Biochemist: The target is a Uma2 family endonuclease from Planctomycetota: MSLKDFDLAEGQPGYLYELSRGVVTVMDVPNPSHFAQMIVIRNQFATYQLAHPDRIYGVGSRADCKILLPSLESERHPDLSVYITSPPRENVWSTWIPEIVIEVVSPSSKHRDYGEKAEEFFLFGVREYWIIDAAKQEMLVLRRSPEGWKERTIRPPKKYRIRLLPGFEFDCGKVFQAAQASGE

The starting minibinder is: MKKLEKELKKLNKEADKAHKKLVKQADKVYDEPDGDVTYKDLPKKYEELIEIQDKIKEVRKKINQ

Modelled complex:
């Protein structure tokens, strides 16, 4: 399916869709574990934002950010997008480049999260791509460099200190705890 | 309708070029060694891309008619 055909297509109400290199996918309805992880991630950013009100413009959800790459016939809606810089004018979600993109791994998405999405986010201009994988108990950080993505794996009890947000320490261990608690 | 489809292809190529220029400017901002980054041209690069994307939306509306 072309990106033009995707824009013209109608989906079921209440569902989100992606175009994955020309293939339409329905985004998974988050299970309680995925939902719990998303809450803990957002709370850590919100805590920092309240303490440092000028350091983060906003944090978007699946309904906000569009990673649009027409040449690849791709439109992605990452789980979370962190915008450090203000938008240049009016709200331009599909144009505005988030500095951080975060995906929480699910069984249906993990091949795409570790593969083609990483390339697409790099091409779009993302500075850091985080893949949070509760099943592996690890967080993969992809940092943009002139040579491409530089990888670093973070495992509890280690925290990640992102240079883009001075003083912020991200605790992936708390995210994984939330995943286990909701699942029992 | 071939005319509108050709215009859309041209505009998509222009948007890709403008997006690449925006990304290059963002790279300079974050790679600046002095830490006092130059944000002067970043809003301008966004404006250039947004203008092309607005034209794309307009052409897609005409095709959808």
């Amino acid at each position: 399916m072309s990106l033009k055909d995707f824009d013209l297509a109608e989906g079921q109400p209440g569902y989100l869709y992606e175009l994955s290199r020309g293939v339409v996918t329905v985004m998974d309805v988050p299970n309680p574990s995925h939902f719990a992880q998303m809450i803990v991630i957002r709370n850590q950013f919100a805590t920092y934002q309240l303490a440092h009100p000028d350091r983060i413009y906003g944090v978007g959800s699946r309904a906000d950010c569009k990673i649009l790459l027409p040449s690849l016939e791709s439109e992605r809606h990452p789980d979370l997008s962190v915008y450090i810089t203000s938008p240049p004018r009016e709200n331009v979600w599909s144009t505005w480049i988030p500095e951080i993109v975060i995906e929480v791994v699910s069984p249906s998405s993990k091949h795409r999260d570790y593969g083609e999405k990483a390339e697409e986010f790099f091409l779009f201009g993302v500075r850091e791509y985080w893949i949070i994988d509760a099943a592996k108990q690890e967080m993969l950080v992809l940092r943009r460099s002139p040579e491409g993505w530089k990888e670093r794996t973070i495992r509890p009890p280690k925290k990640y200190r992102i240079r883009l947000l001075p003083g912020f320490e991200f605790d992936c261990g708390k995210v994984f705890q939330a995943a286990q608690a909701s699942g029992e | 309708m071939k005319k509108l489809e050709k215009e859309l292809k041209k505009l998509n190529k222009e948007a890709d070029k403008a997006h690449k220029k925006l990304v290059k400017q963002a790279d300079k901002v974050y790679d600046e060694p002095d830490g006092d980054v130059t944000y002067k041209d970043l809003p301008k690069k966004y404006e250039e891309l947004i203008e092309i994307q607005d034209k794309i939306k307009e052409v897609r509306k005409k095709i959808n008619q």

Structural biologist: Every structure and outcome here is a computed prediction, not a laboratory measurement.

Biochemist: What happens on swapping binder histidine 19 to leucine and tyrosine 46 to tryptophan?

Structural biologist: His19 hydrogen-bonds to the target's backbone at Phe124, and Tyr46 does so at Ile97. The candidate ranks worse. Leucine still touches Phe124 and tryptophan lies against the target's loops around Pro88 and Trp96, but both bonds disappear. Packing apparently cannot replace them.

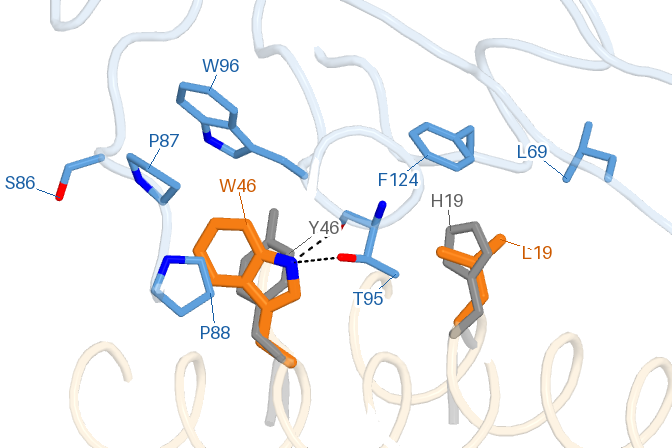
Histidine 19 to leucine and tyrosine 46 to tryptophan near target Phe124, Pro88 and Trp96, with old side chains gray, new ones orange and target residues blue. Each close-up shows one of several predicted models, with close polar atoms joined by dashes; a bond that most other predictions lack is treated as absent in the text.

Biochemist: How about leucine 22 to lysine, aspartate 31 to asparagine, tyrosine 46 to leucine and glutamine 53 to leucine?

Structural biologist: On the target, Leu22 and Tyr46 engage Ile97, Asp31 grazes Pro146, and Gln53 hydrogen-bonds to Thr95. Predicted affinity is lower. Lysine reaches Thr95's backbone, but asparagine makes no lasting contact and both new leucines forfeit hydrogen bonds, which may outweigh that gain.

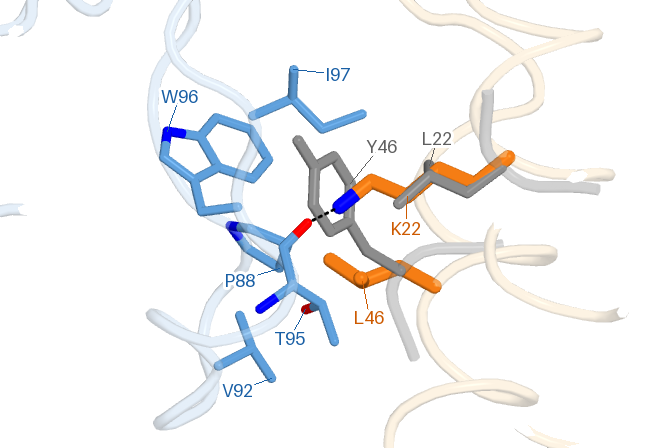
Tyrosine 46 to leucine and leucine 22 to lysine, with target Pro88, Thr95 and Ile97.

Biochemist: And aspartate 27 to methionine, leucine 49 to glutamate, glutamine 53 to methionine and arginine 60 to leucine?

Structural biologist: Asp27 forms salt bridges with target Arg127 and Arg144, Leu49 and Gln53 meet target Thr95, and Arg60 pairs with target Asp7. This ranks far worse, with no reliable placement of the binder. Removing the salt bridges is a plausible cause, though no swap is isolated.

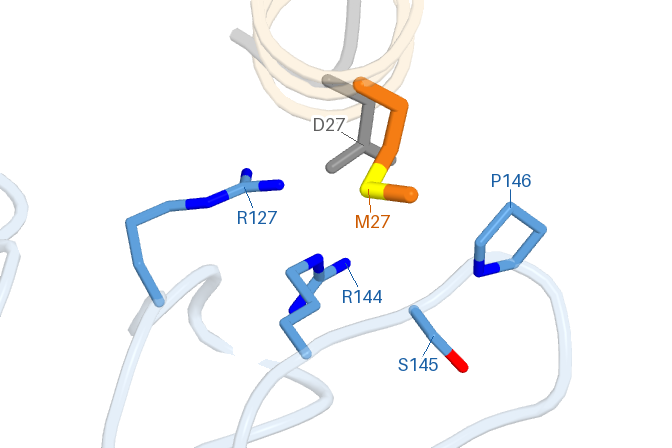
Aspartate 27 to methionine, overlaid on the earlier pose near target Arg127 and Arg144.

Biochemist: What does alanine 26 to glutamate do alone?

Structural biologist: Ala26 only brushes target Arg127. Predicted affinity is far lower, and the binding arrangement becomes uncertain. Perhaps another negative charge is unwelcome near binder Asp27 and target Glu99.

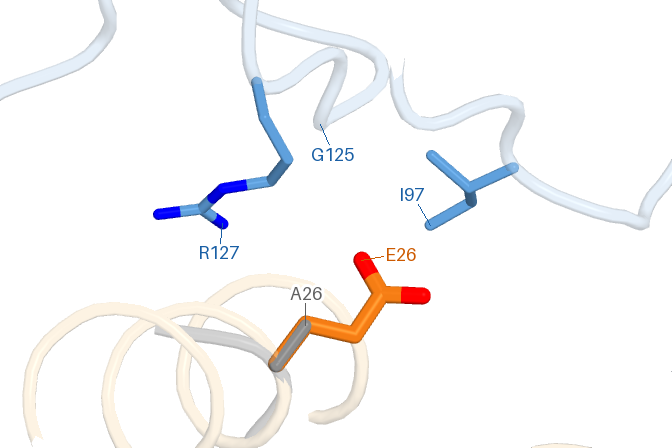
Alanine 26 to glutamate, overlaid on the earlier pose near target Ile97, Gly125 and Arg127.

Biochemist: What about alanine 26 to glutamine, with glutamate 47 to aspartate?

Structural biologist: Ala26 has that faint contact, while Glu47 pairs with target Arg89. The ranking is essentially unchanged, so the starting design remains the baseline. Glutamine rests against target Ile97, and aspartate keeps the salt bridge. Position 26 seems to have room, suggesting that glutamate's problem there is charge.

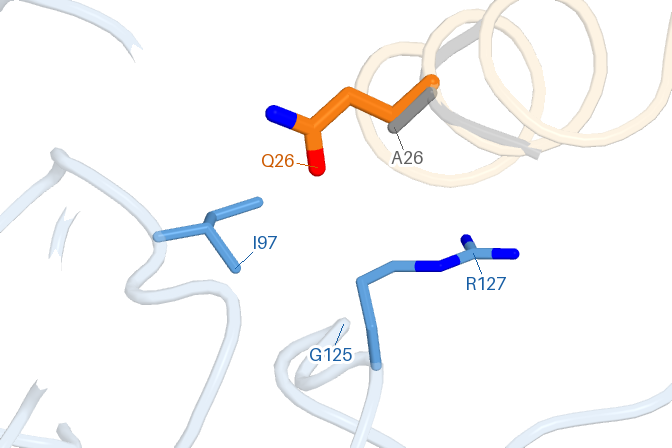
Alanine 26 to glutamine, with target Ile97, Gly125 and Arg127.

Biochemist: And glutamine 53 to asparagine?

Structural biologist: Gln53 hydrogen-bonds to target Thr95. This candidate ranks better and becomes the baseline. Asparagine keeps the bond, while binder Tyr39, Leu42 and Tyr46 gain packing against target Ile84, Thr85 and Ile97, respectively. The shorter amide may let the second helix settle closer.

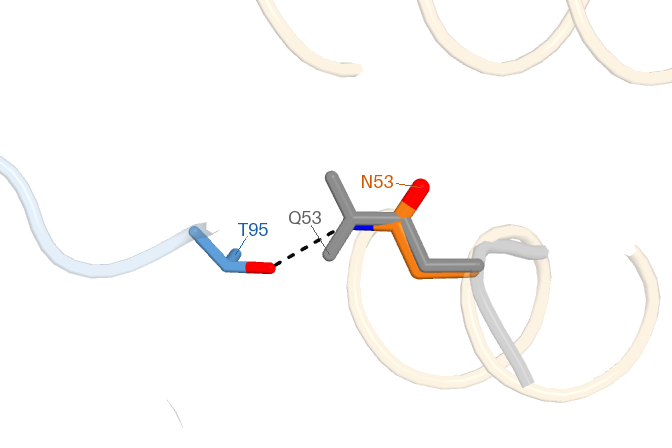
Glutamine 53 to asparagine beside target Thr95.

Biochemist: How do leucine 42 to serine and aspartate 54 to tryptophan fare?

Structural biologist: In the baseline, Leu42 touches target Thr85 and Asp54 pairs with target Arg89. Together the swaps lower predicted affinity. Neither replacement holds a contact, so the binder probably gives up packing and a salt bridge for little return.

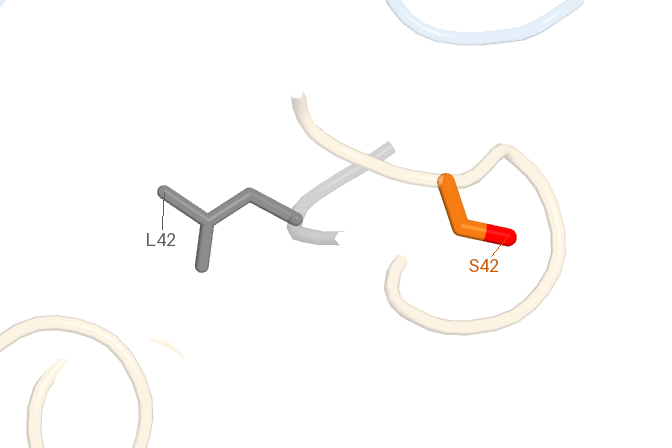
Leucine 42 to serine, with the old binder overlaid on the new pose.

Biochemist: What about leucine 49 to alanine?

Structural biologist: Leu49 leans on target Thr95. The candidate ranks worse. Alanine hardly reaches it, and the packing gained with Asn53 disappears, suggesting that a longer side chain here helps seat the helix.

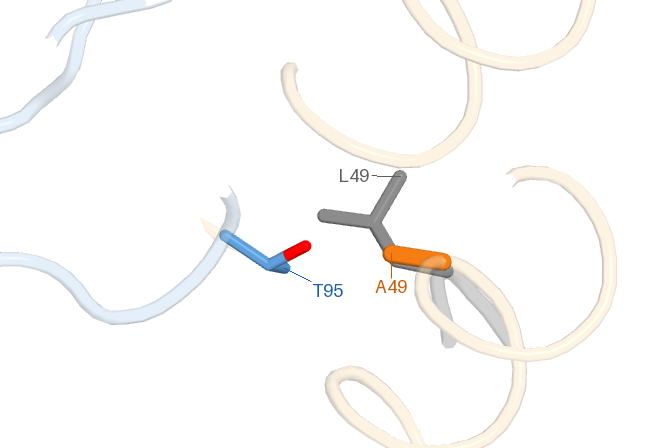
Leucine 49 to alanine beside target Thr95.

Biochemist: And histidine 19 to valine with asparagine 64 to phenylalanine?

Structural biologist: His19 lies against target Phe124 and bonds to its backbone, while Asn64 touches target Leu8. Predicted affinity is much lower, and no dependable pose emerges. Valine's side chain cannot make that bond and suits helices poorly, but the phenylalanine could also contribute.

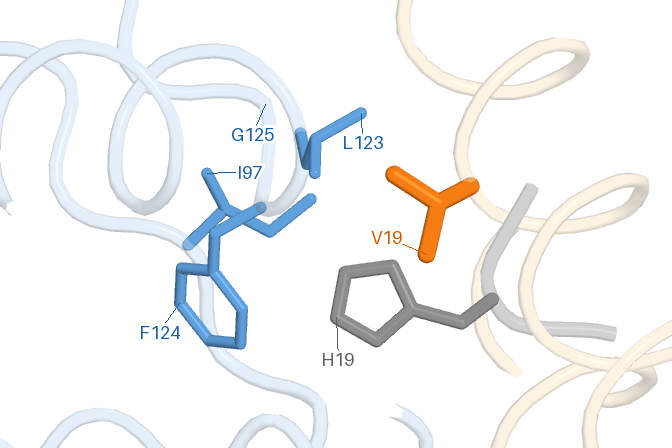
Histidine 19 to valine, with target Ile97, Leu123 and Phe124.

Biochemist: What comes of proline 33 to lysine and asparagine 53 to phenylalanine?

Structural biologist: Pro33, in the binder's loop, has no stable target contact, and Asn53 bonds to target Thr95. The pair ranks worse. Lysine finds no partner, while phenylalanine touches target Leu68, Ser94 and Thr95. That packing probably fails to repay the lost hydrogen bond.

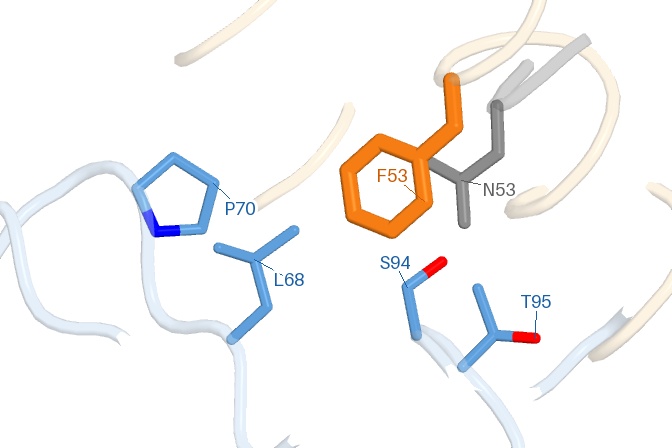
Asparagine 53 to phenylalanine, with target Leu68, Ser94 and Thr95.

Biochemist: How about asparagine 12 to leucine, alanine 26 to lysine, proline 43 to tyrosine and leucine 49 to arginine?

Structural biologist: Asn12 and Ala26 skim target Pro70 and Arg127, while Pro43 and Leu49 rest on target Pro88 and Thr95. Predicted affinity is higher, and all four swaps join the baseline. On the target, leucine now covers Pro70, lysine pairs with Glu99 and bonds to Ile97's backbone, tyrosine bonds to Ser86's backbone, and arginine maintains the Thr95 packing. Lysine fits the charge explanation for position 26, but no single swap can take the credit.

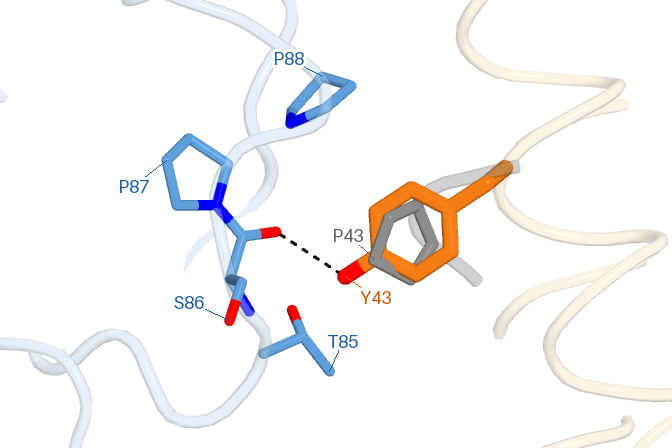
Proline 43 to tyrosine, with target Ser86, Pro87 and Pro88.

Biochemist: And aspartate 31 to glutamate with arginine 60 to lysine?

Structural biologist: Asp31 now pairs with target Arg127, and Arg60 with target Asp7. This ranks about level, so the baseline stays. Lysine preserves its salt bridge, glutamate loses its own, and binder Tyr43 gains a bond to target Ser86. Those changes may offset each other.

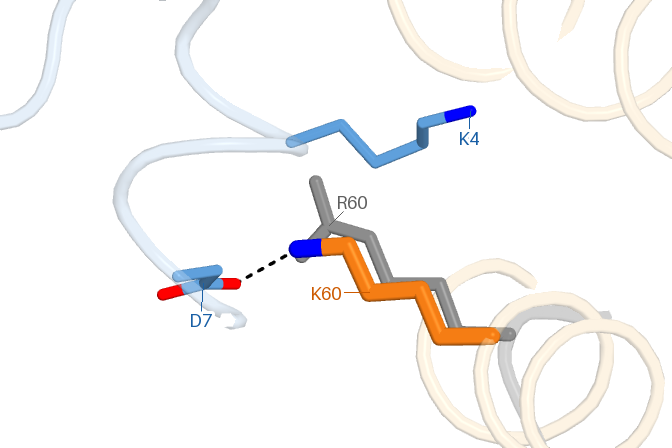
Arginine 60 to lysine, with target Lys4 and Asp7.

Biochemist: What about aspartate 16 to phenylalanine and tyrosine 30 to valine?

Structural biologist: Asp16 hydrogen-bonds to target Ser71. Tyr30 bonds to target Glu99 and touches target Arg127 and Leu164. The candidate ranks better, and both swaps carry forward. Phenylalanine has no consistent contact, valine nestles against target Ile84 and Glu99, and binder Lys26 shifts its backbone bond to target Gly125. Valine may fit more easily, but with both old hydrogen bonds gone, the contacts don't clearly explain the gain.

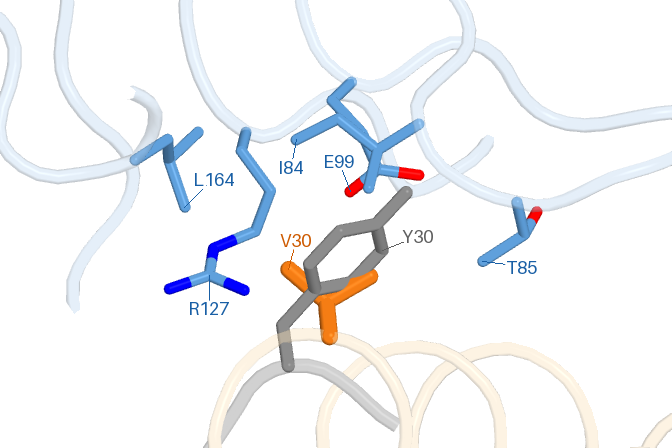
Tyrosine 30 to valine near target Ile84 and Glu99, with the old binder overlaid on the new pose.

Biochemist: What does lysine 61 to histidine do?

Structural biologist: Lys61 scarcely reaches target Lys4. Predicted affinity is about the same, and the baseline stands. Histidine makes no persistent contact, so this position appears peripheral.

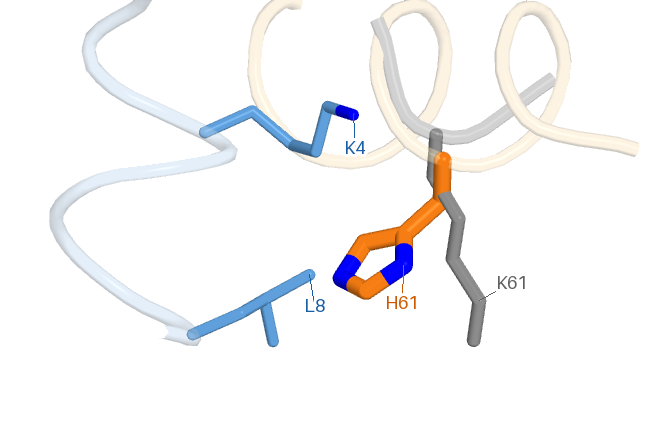
Lysine 61 to histidine, with target Lys4 and Leu8.

Biochemist: And valine 30 to tyrosine with aspartate 31 to glutamate?

Structural biologist: Val30 touches target Ile84 and Glu99, and Asp31 pairs with target Arg127. This ranks worse. Tyrosine recovers its earlier contacts, while glutamate loses the salt bridge. Since that glutamate is tolerated in an earlier pair, tyrosine is the likelier cause, though neither swap is isolated.

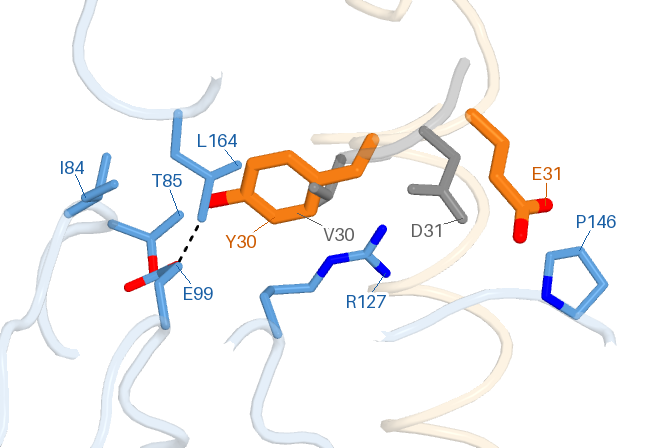
Valine 30 to tyrosine and aspartate 31 to glutamate near target Glu99, Arg127 and Pro146, with the old binder overlaid on the new pose.

Biochemist: Which design ranks best overall?

Structural biologist: The one carrying Leu12, Phe16, Lys26, Val30, Tyr43, Arg49 and Asn53. It ranks far better than the start, with a confidently predicted interface: MKKLEKELKKLLKEAFKAHKKLVKQKDKVVDEPDGDVTYKDLYKKYEERIEINDKIKEVRKKINQ

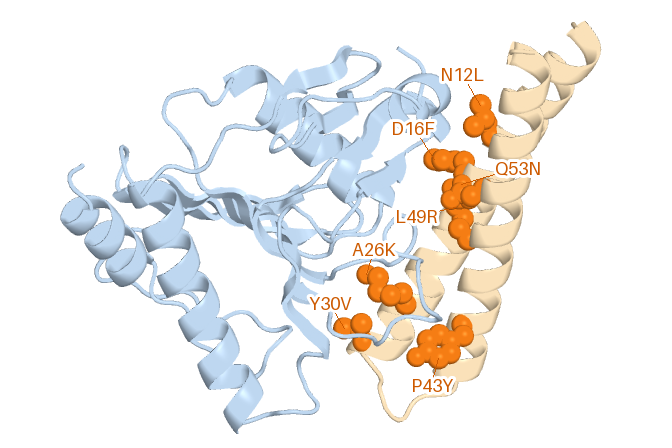
The final complex, with the target pale blue, the binder pale orange and side chains that differ from the start as orange spheres.

Biochemist: So what does this target want from a binder?

Structural biologist: On the binder's first helix, the predictions favor histidine at 19 for the backbone of target Phe124, and matched charges: lysine at 26 facing target Glu99, and aspartates at 27 and 31 facing the target's Arg127 and Arg144 patch. Leucines at 12 and 22 and a compact valine at 30 supply nonpolar packing.

On the second helix, they favor tyrosines at 43 and 46, which both pack and hydrogen-bond along the target's loops, an acid at 47 for target Arg89, and a long side chain at 49 for target Thr95. Asparagine is preferred at 53, although its Thr95 bond is not among the final model's contacts.

They argue against glutamate at 26 and alanine at 49. Less directly, since the evidence comes from combined swaps, they also disfavor trading the polar contacts at 19, 27, 46 and 53 for hydrophobic packing alone.